# Fitting a minibinder to a DUF4280 domain

How do you hold a surface where hydrophobic side chains sit among lysines and a few acids? A binder has to cover the greasy patches without stranding the neighbouring charges away from water. That is the problem posed by this site, mostly loops, on a DUF4280 domain-containing protein from Bacteroidota.

Target sequence: MGVLIQPEDGGTFEYIKDGATMICDKGSAPCQIKATKKVLTHNGVYSCSTIDKNPIVNTIDFAVCSITQKPCKGCISLLEWVDFKKDVFIEGKNALIDKTFINCAMGGKVQFLNSGQ

The starting binder, 93 residues with three helices: GPERIVELFRDEEEFREMFILFIEKLDKSSAEMLERIINGIEKNLRDAEEIQEDMEEDDEERREEAESFRIFLRRFLIVLRDWREILEEEEEQ

The two are predicted to dock like this:
């Protein structure tokens, strides 16, 4: 999990990349985020940003939700990311990092299990 | 309230169930939470135009699903704005 790791060339955290694993603490399965913006890291994968909270575009689906007992309907799109990198931008949107999270309006907390490496 | 929301989305069964559960939760939430959700949807709708330009033309089904979700958010926003106004009037009494 690395709390303090270098980005591709150094640092104390990991930037979130296309394919990073997300988990909701009320969901029944993880999913892999797909970045909207086509801005590559030096490893050749797209970087995720605060625009990446659309269930269809960003492939966000946590399967059965323990709050509703129904499939996840993507209510994370109704709120905003917290603890993103405030001074780094991916085409005008803040970069996501490993400590970034978003609360689902139904009551779940969505976090990253890995950064997409 | 909840009955009005259900009538607006009666023809969209898959989203209607989510609305019922979501609105019941909002009814117990603060006006601050409602405002945050309204702002979030407004930003998502603005971003949707930007996202649509970034989506490639080779996934027609996915584009249609994204458009359906955008329409859903727009309808939802209208209802939430009405609800915000109702709550503001109740606080003045």

All structures and binding effects here are computed, not measured. Each candidate is compared with the parent sequence, meaning the best design so far, and replaces it only if it is predicted to bind better.

## 1. K25E and E50L

Against the starting parent sequence, the K25E/E50L candidate is predicted to bind worse. In the parent, binder Lys25 lies against target Met106 and binder Glu50 forms a salt bridge with target Lys37. Leucine cannot make that bridge, and glutamate offers methionine less hydrocarbon than lysine does. Either could matter, but the candidate has no reliable modelled pose to inspect.

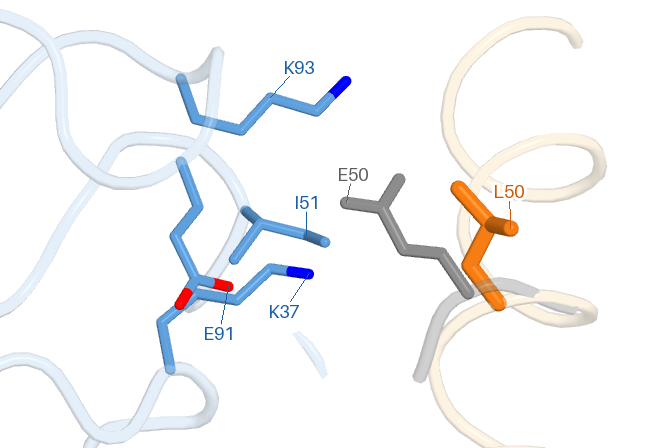
E50L near target Lys37, Ile51, Glu91 and Lys93, with the old side chain gray, the new one orange and target residues blue. Each close-up shows one of several predicted models, with close polar atoms joined by dashes; only those that persist from model to model count as bonds in the text.

## 2. K25I and N44S

The predicted effect of K25I with N44S on affinity is beneficial. Binder Ile25 covers target Ala105 as well as Met106. On helix 2, Asn44 only grazed the target, whereas the smaller Ser44 hydrogen-bonds to target Lys53 and the backbone of Ser77. Either could explain the gain, and both carry forward.

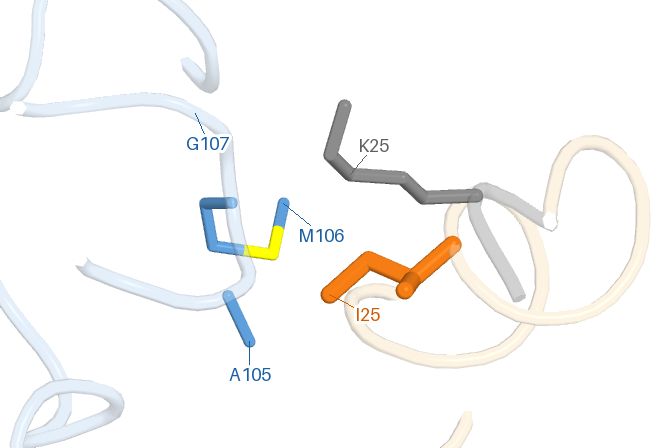
K25I beside target Ala105, Met106 and Gly107.

## 3. E17Y, F22W, R36I and G40E

Combining E17Y, F22W, R36I and G40E gives a much weaker predicted binder than the parent sequence. No convincing pose emerges. Plausibly, tryptophan overfills the space binder Phe22 occupied against target Cys75 and Leu78, or Glu40 is repelled by target Glu80. Binder Glu17's bridge to target Lys70 is also given up, while Arg36 had little contact to lose.

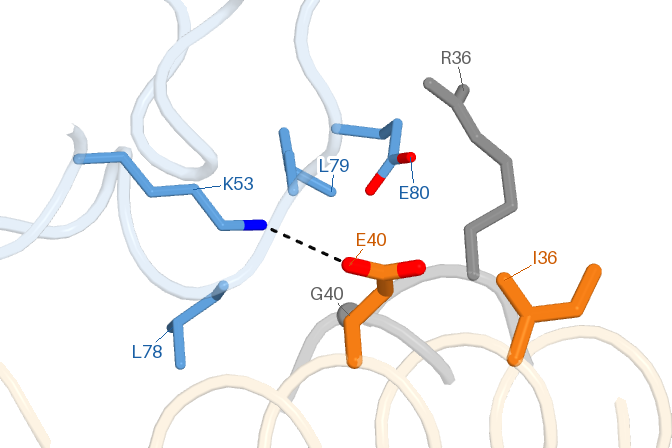
G40E and R36I near target Lys53, Leu78, Leu79 and Glu80.

## 4. R36I and E65Y

The R36I/E65Y candidate is expected to bind worse than its parent. Binder Tyr65, on helix 3, rests on target Ile56 just as glutamate did, so the ring finds no new partner. Binder position 36 loses its faint touch on target Leu78 and Leu79. The binder's N-terminus gains contacts while its Leu21 leaves target Lys73, and none of this clearly explains the decline.

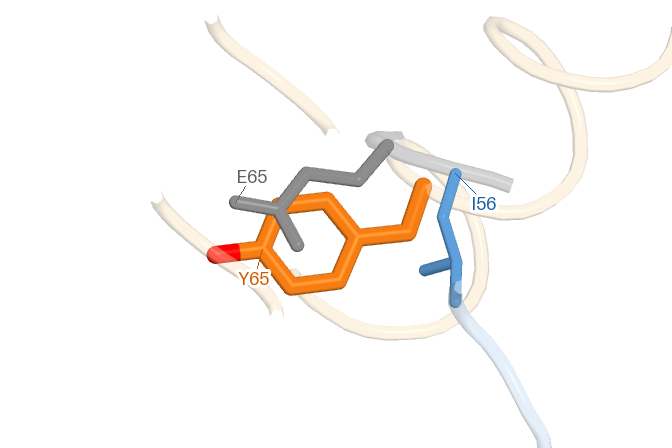
E65Y beside target Ile56.

## 5. F76L

F76L is expected to leave affinity about the same. Binder Phe76 packs against target Leu78, which the smaller leucine hardly reaches. That contact therefore seems to contribute little, though the parent keeps its phenylalanine.

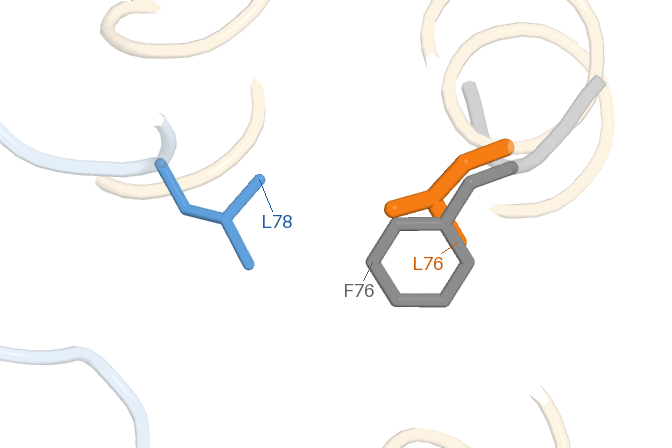
F76L beside target Leu78.

## 6. I37V, K43S, D54E and R62M

With I37V, K43S, D54E and R62M, the candidate is a stronger predicted binder. Binder Asp54 paired with target Lys37; the longer Glu54 meets Thr36 and makes both a salt bridge and a backbone hydrogen bond with Lys38. Binder Ser43 and Met62 remove positive charges near target Lys93 and Lys34, respectively, at the cost of Arg62's hydrogen bonds to the target backbone. Binder Val37 stays marginal.

Reduced repulsion from a lysine-rich surface is a reasonable explanation, but no substitution is isolated. All four enter the parent sequence.

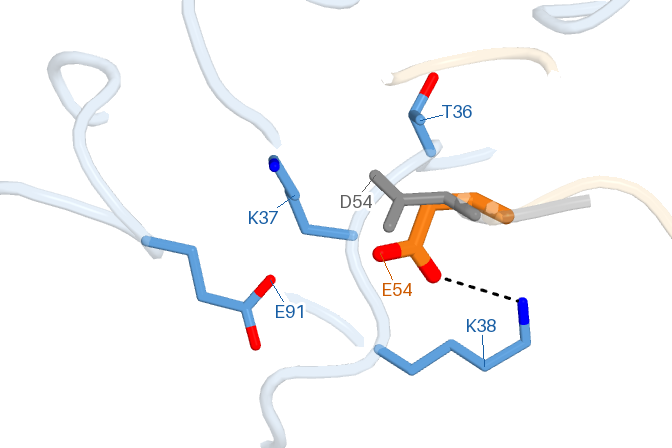
D54E among target Thr36, Lys37, Lys38 and Glu91.

## 7. G40D

Compared with the new parent, G40D is predicted to bind far worse. Binder Gly40 hydrogen-bonds through its backbone to target Lys53. Aspartate loses that bond and presses against target Leu79 and Glu80, putting two acids together. Crowding and repulsion probably both contribute, which would also fit the glutamate in candidate 3.

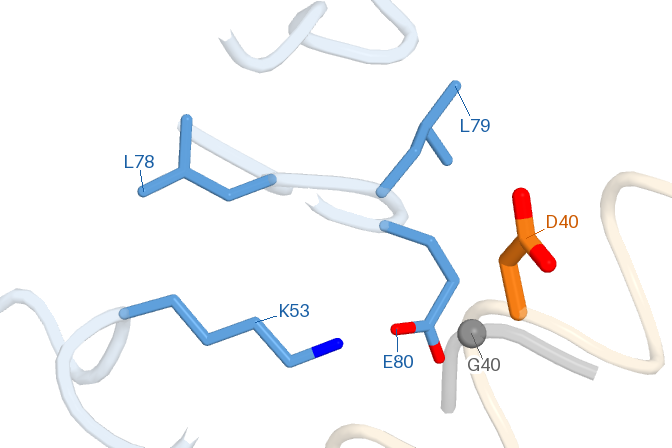
G40D near target Lys53, Leu78, Leu79 and Glu80.

## 8. L21M

No real effect on affinity is expected from L21M. At this helix 1 position, leucine and methionine both lie against target Thr68 and Met106. Similarly sized hydrophobic groups apparently do the same job, and Leu21 stays.

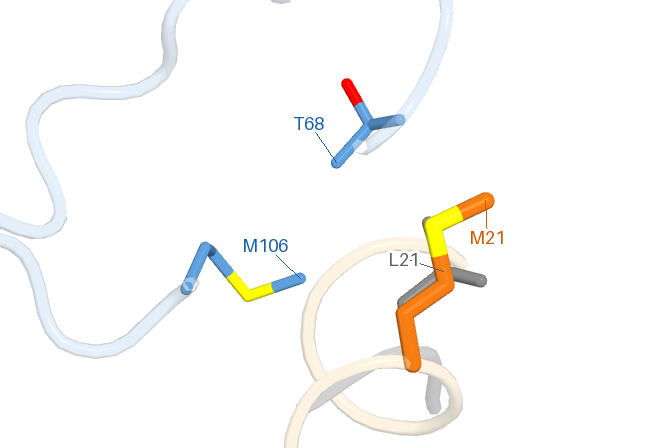
L21M beside target Thr68 and Met106.

## 9. F22I

F22I makes a stronger predicted binder than the parent sequence. In this parent, binder Phe22 contacts target Ala105 and Met106. Isoleucine keeps Met106 and engages Cys75 and Leu78, suggesting that a compact, branched group fits this hydrophobic patch better than a flat ring. The gain belongs to this single substitution, which carries forward.

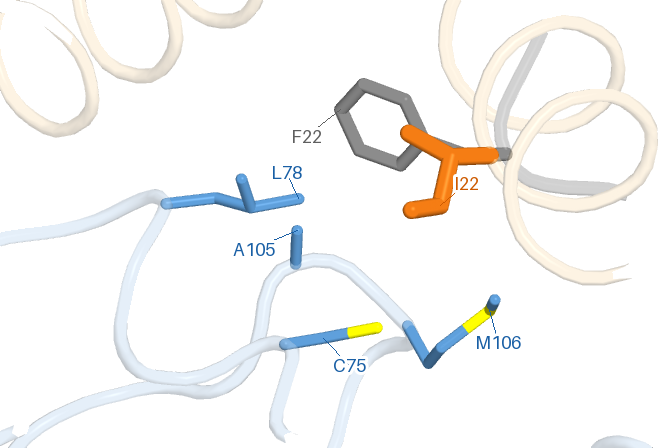
F22I among target Cys75, Leu78, Ala105 and Met106.

## 10. I25N and E50R

The I25N/E50R candidate is modelled as binding far worse. Binder Asn25 trades packing on target Met106 for a hydrogen bond to the Ala105 backbone. Binder Arg50 turns the salt bridge with target Lys37 into a like-charge encounter and gives up packing on target Ile51. The charge reversal is the obvious suspect, but as in candidate 1, these two positions change together.

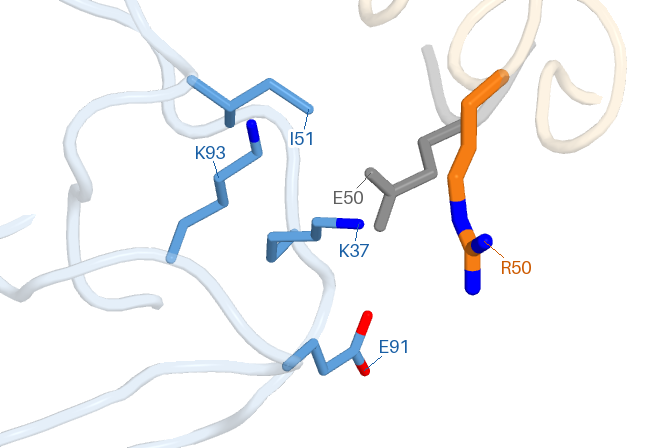
E50R near target Lys37, Ile51, Glu91 and Lys93.

## 11. N39R

For N39R, the expected effect on affinity is negligible. Arginine could in principle pair with target Glu80, but like the asparagine at binder position 39, it only brushes that residue. The parent is unchanged.

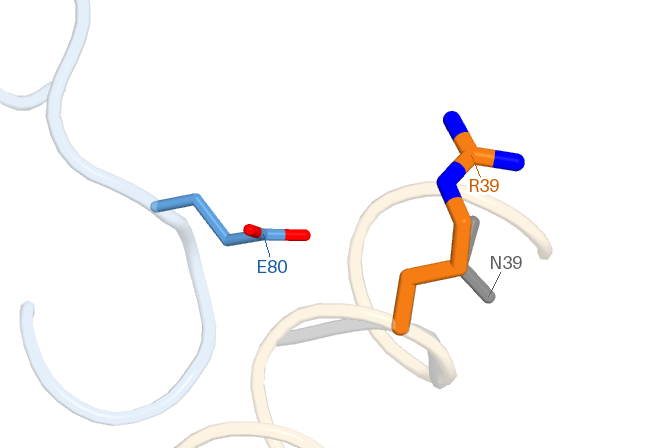
N39R near target Glu80.

## 12. F69G

F69G yields a much weaker predicted binder. Binder Phe69 reaches from helix 3 across target Pro55, Ile56 and Ser77, and without it the complex has no dependable pose. Glycine removes all that packing and may also loosen the helix.

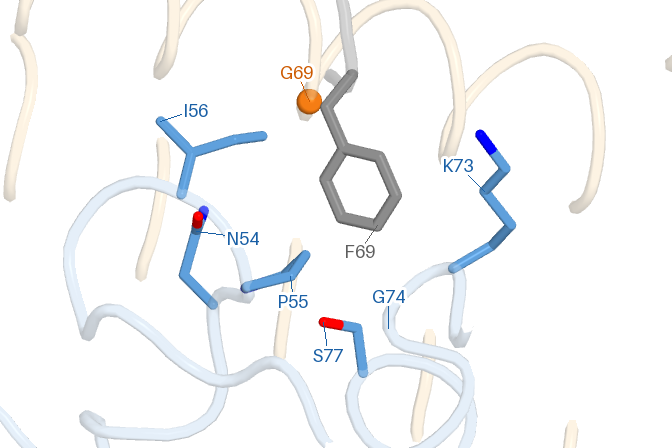
F69G laid onto the earlier design's pose, near target Pro55, Ile56, Gly74 and Ser77.

## 13. F15Y, I25K, N39R and D59E

Taken together, F15Y, I25K, N39R and D59E are predicted to improve on the parent's binding. Binder Tyr15 settles against target Lys73, where phenylalanine had no steady contact, and Phe69 adds target Gly74. Binder Lys25 preserves the packing on target Met106, presumably through its hydrocarbon stem, so isoleucine is not essential there.

Binder Arg39 remains peripheral, and loop position 59 has no lasting contact either way. Tyr15 is a plausible but unproven source of the gain. All four carry forward.

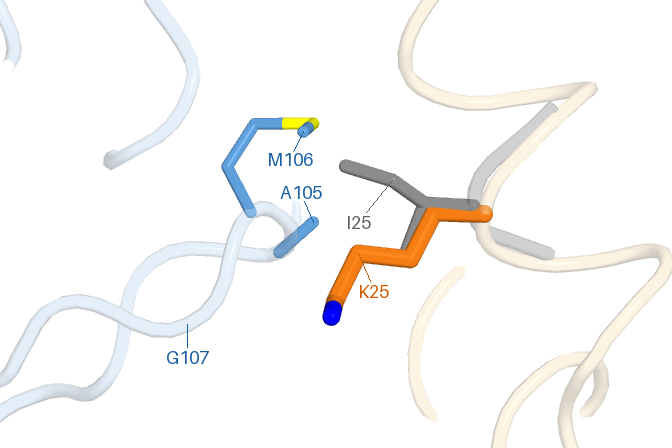
I25K beside target Ala105, Met106 and Gly107.

## 14. R36Y, S43Y, D47W and I51R

The computed effect of R36Y, S43Y, D47W and I51R on affinity is severely detrimental. In the parent, binder Asp47 bridges to target Lys93, and binder Ile51 packs against the target's own Ile51 and Val57. Tryptophan removes the acid, arginine brings charge to a hydrophobic contact, and the tyrosines replace peripheral residues. With no trustworthy pose, the blame cannot be divided.

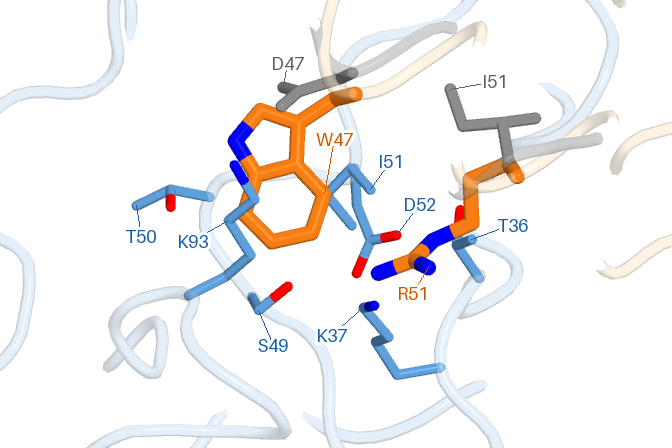
D47W and I51R laid onto the earlier design's pose, near target Thr36, Lys37, Ile51 and Lys93.

## 15. F69I

Set against the parent sequence, F69I is a weaker predicted binder. Binder Ile69 retains target Pro55 and Ile56 but misses Gly74 and Ser77. Together with the glycine result, this suggests the position needs a ring's breadth to span both stretches of the target.

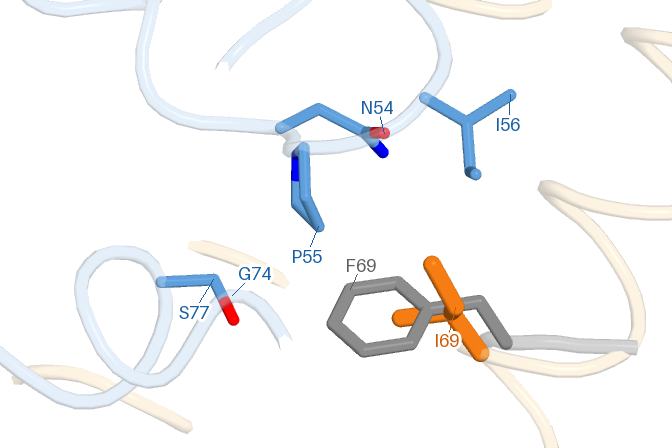
F69I near target Pro55, Ile56, Gly74 and Ser77.

## 16. M18I, R39K, G40A and I51V

The candidate carrying M18I, R39K, G40A and I51V is expected to bind worse. Binder Met18 stretches across target Lys73, Gly74 and Cys75, while isoleucine reaches only Lys73. Binder Ala40 meets target Leu78, Leu79 and Glu80, but positions 40 and 44 both lose their hydrogen bonds to target Lys53, hinting that even a methyl is too much here.

Binder Val51 keeps isoleucine's partners and adds target Thr36, and Lys39 stays marginal. Positions 18 and 40 are thus the likelier causes.

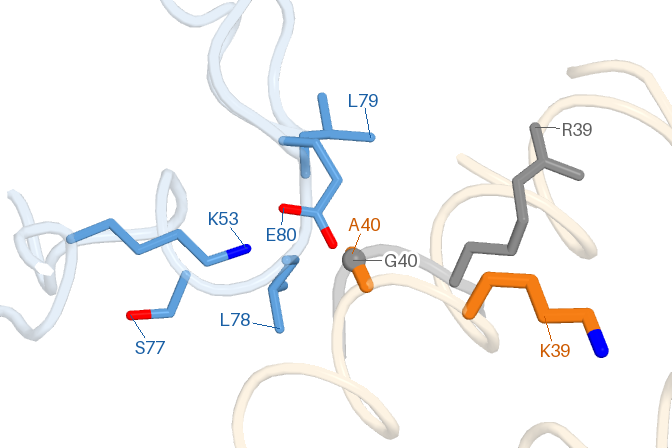
G40A and R39K near target Lys53, Leu78, Leu79 and Glu80.

## 17. E14M, I22L, R39K and F69I

The predicted effect of E14M, I22L, R39K and F69I on affinity is detrimental. Binder Met14 cannot replace glutamate's salt bridge to target Lys73. Binder Leu22 keeps target Met106 and finds Ile76, but loses Cys75, Leu78 and Ala105, while Lys39 changes little. Binder Ile69, now on target Ile56 and Cys75, was already unfavorable alone, so the others' costs are uncertain.

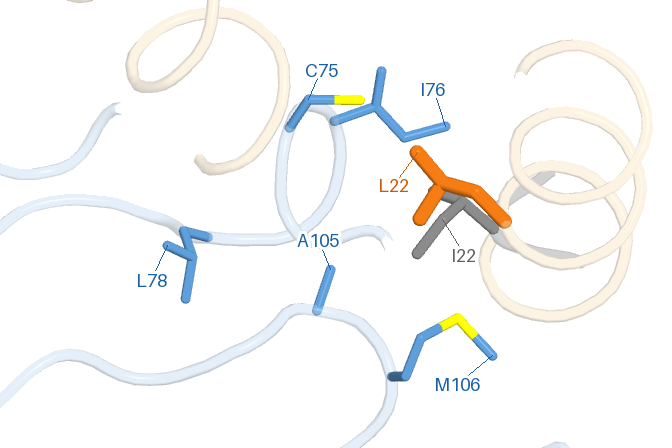
I22L among target Cys75, Ile76, Leu78, Ala105 and Met106.

## 18. E50Q

E50Q is predicted to bind about as well as the parent. Binder Glu50 bridges target Lys37 and Lys93; glutamine instead hydrogen-bonds to Lys37 and still packs on target Ile51. A hydrogen-bond acceptor may therefore suffice, something neither leucine nor arginine offers. Glu50 stays.

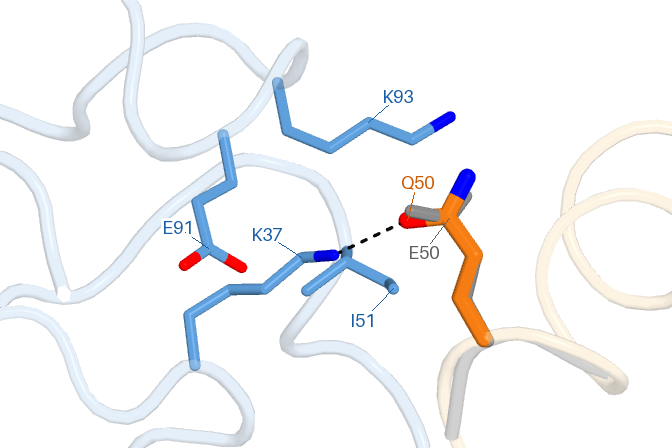
E50Q near target Lys37, Ile51, Glu91 and Lys93.

## 19. E14F, D47N, E54D and F76R

With E14F, D47N, E54D and F76R, modelled binding is far worse than the parent's. Binder Phe14 still packs on target Lys73 but has no salt bridge, and Asn47 reduces the bridge with target Lys93 to a hydrogen bond. Binder Asp54 pairs with target Lys37 but loses Thr36 and Lys38, while Arg76 leaves target Leu78. The losses may add up, though none is tested alone.

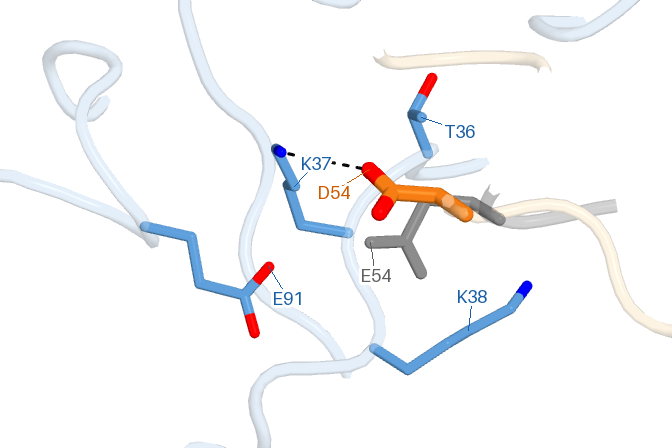
E54D among target Thr36, Lys37, Lys38 and Glu91.

## What this target wants

Candidate 13 is the best design overall, predicted to bind far better than the start and with a confidently modelled interface.

Final sequence: GPERIVELFRDEEEYREMFILIIEKLDKSSAEMLERVIRGIESSLRDAEEIQEEMEEDEEEMREEAESFRIFLRRFLIVLRDWREILEEEEEQ

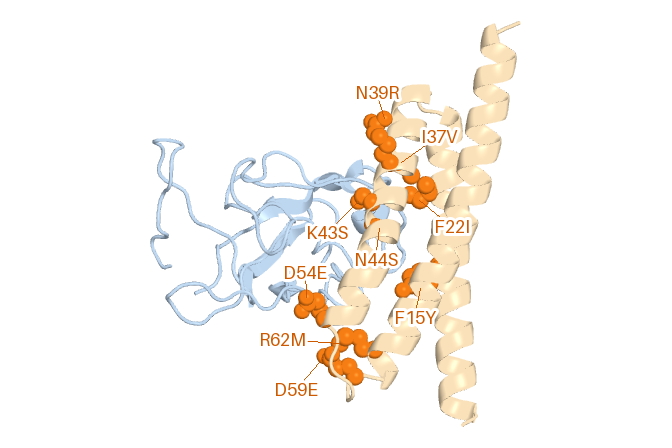
The final complex, with the target pale blue, the binder pale orange and side chains that differ from the start as orange spheres.

The predictions favor hydrophobic groups of the right shape. The clearest cases are binder Ile22 against target Cys75, Leu78, Ala105 and Met106, and binder Phe69 across target Pro55, Ile56, Gly74 and Ser77. With less direct evidence, they favor binder Met18 along target Lys73 to Cys75, a hydrocarbon contact from position 25 to target Met106, and an aliphatic residue at 51 facing target Val57.

Near target Lys53, they favor small residues, with binder Gly40 and Ser44 supplying hydrogen bonds. Around the edges, they favor binder acids at 14, 47, 50 and 54 facing target Lys73, Lys93, Lys37 and Lys38, although glutamine serves at 50 and the other acids were changed only in combinations. Tyr15 adds packing on target Lys73, while binder positions 21, 39 and 76 tolerate the single substitutions tried.

On these predictions, avoid giving binder position 40 a side chain, especially an acidic one, and avoid shrinking Phe69. Positive charge facing the target's lysines and extra bulk at 22, 47 or 51 also look risky.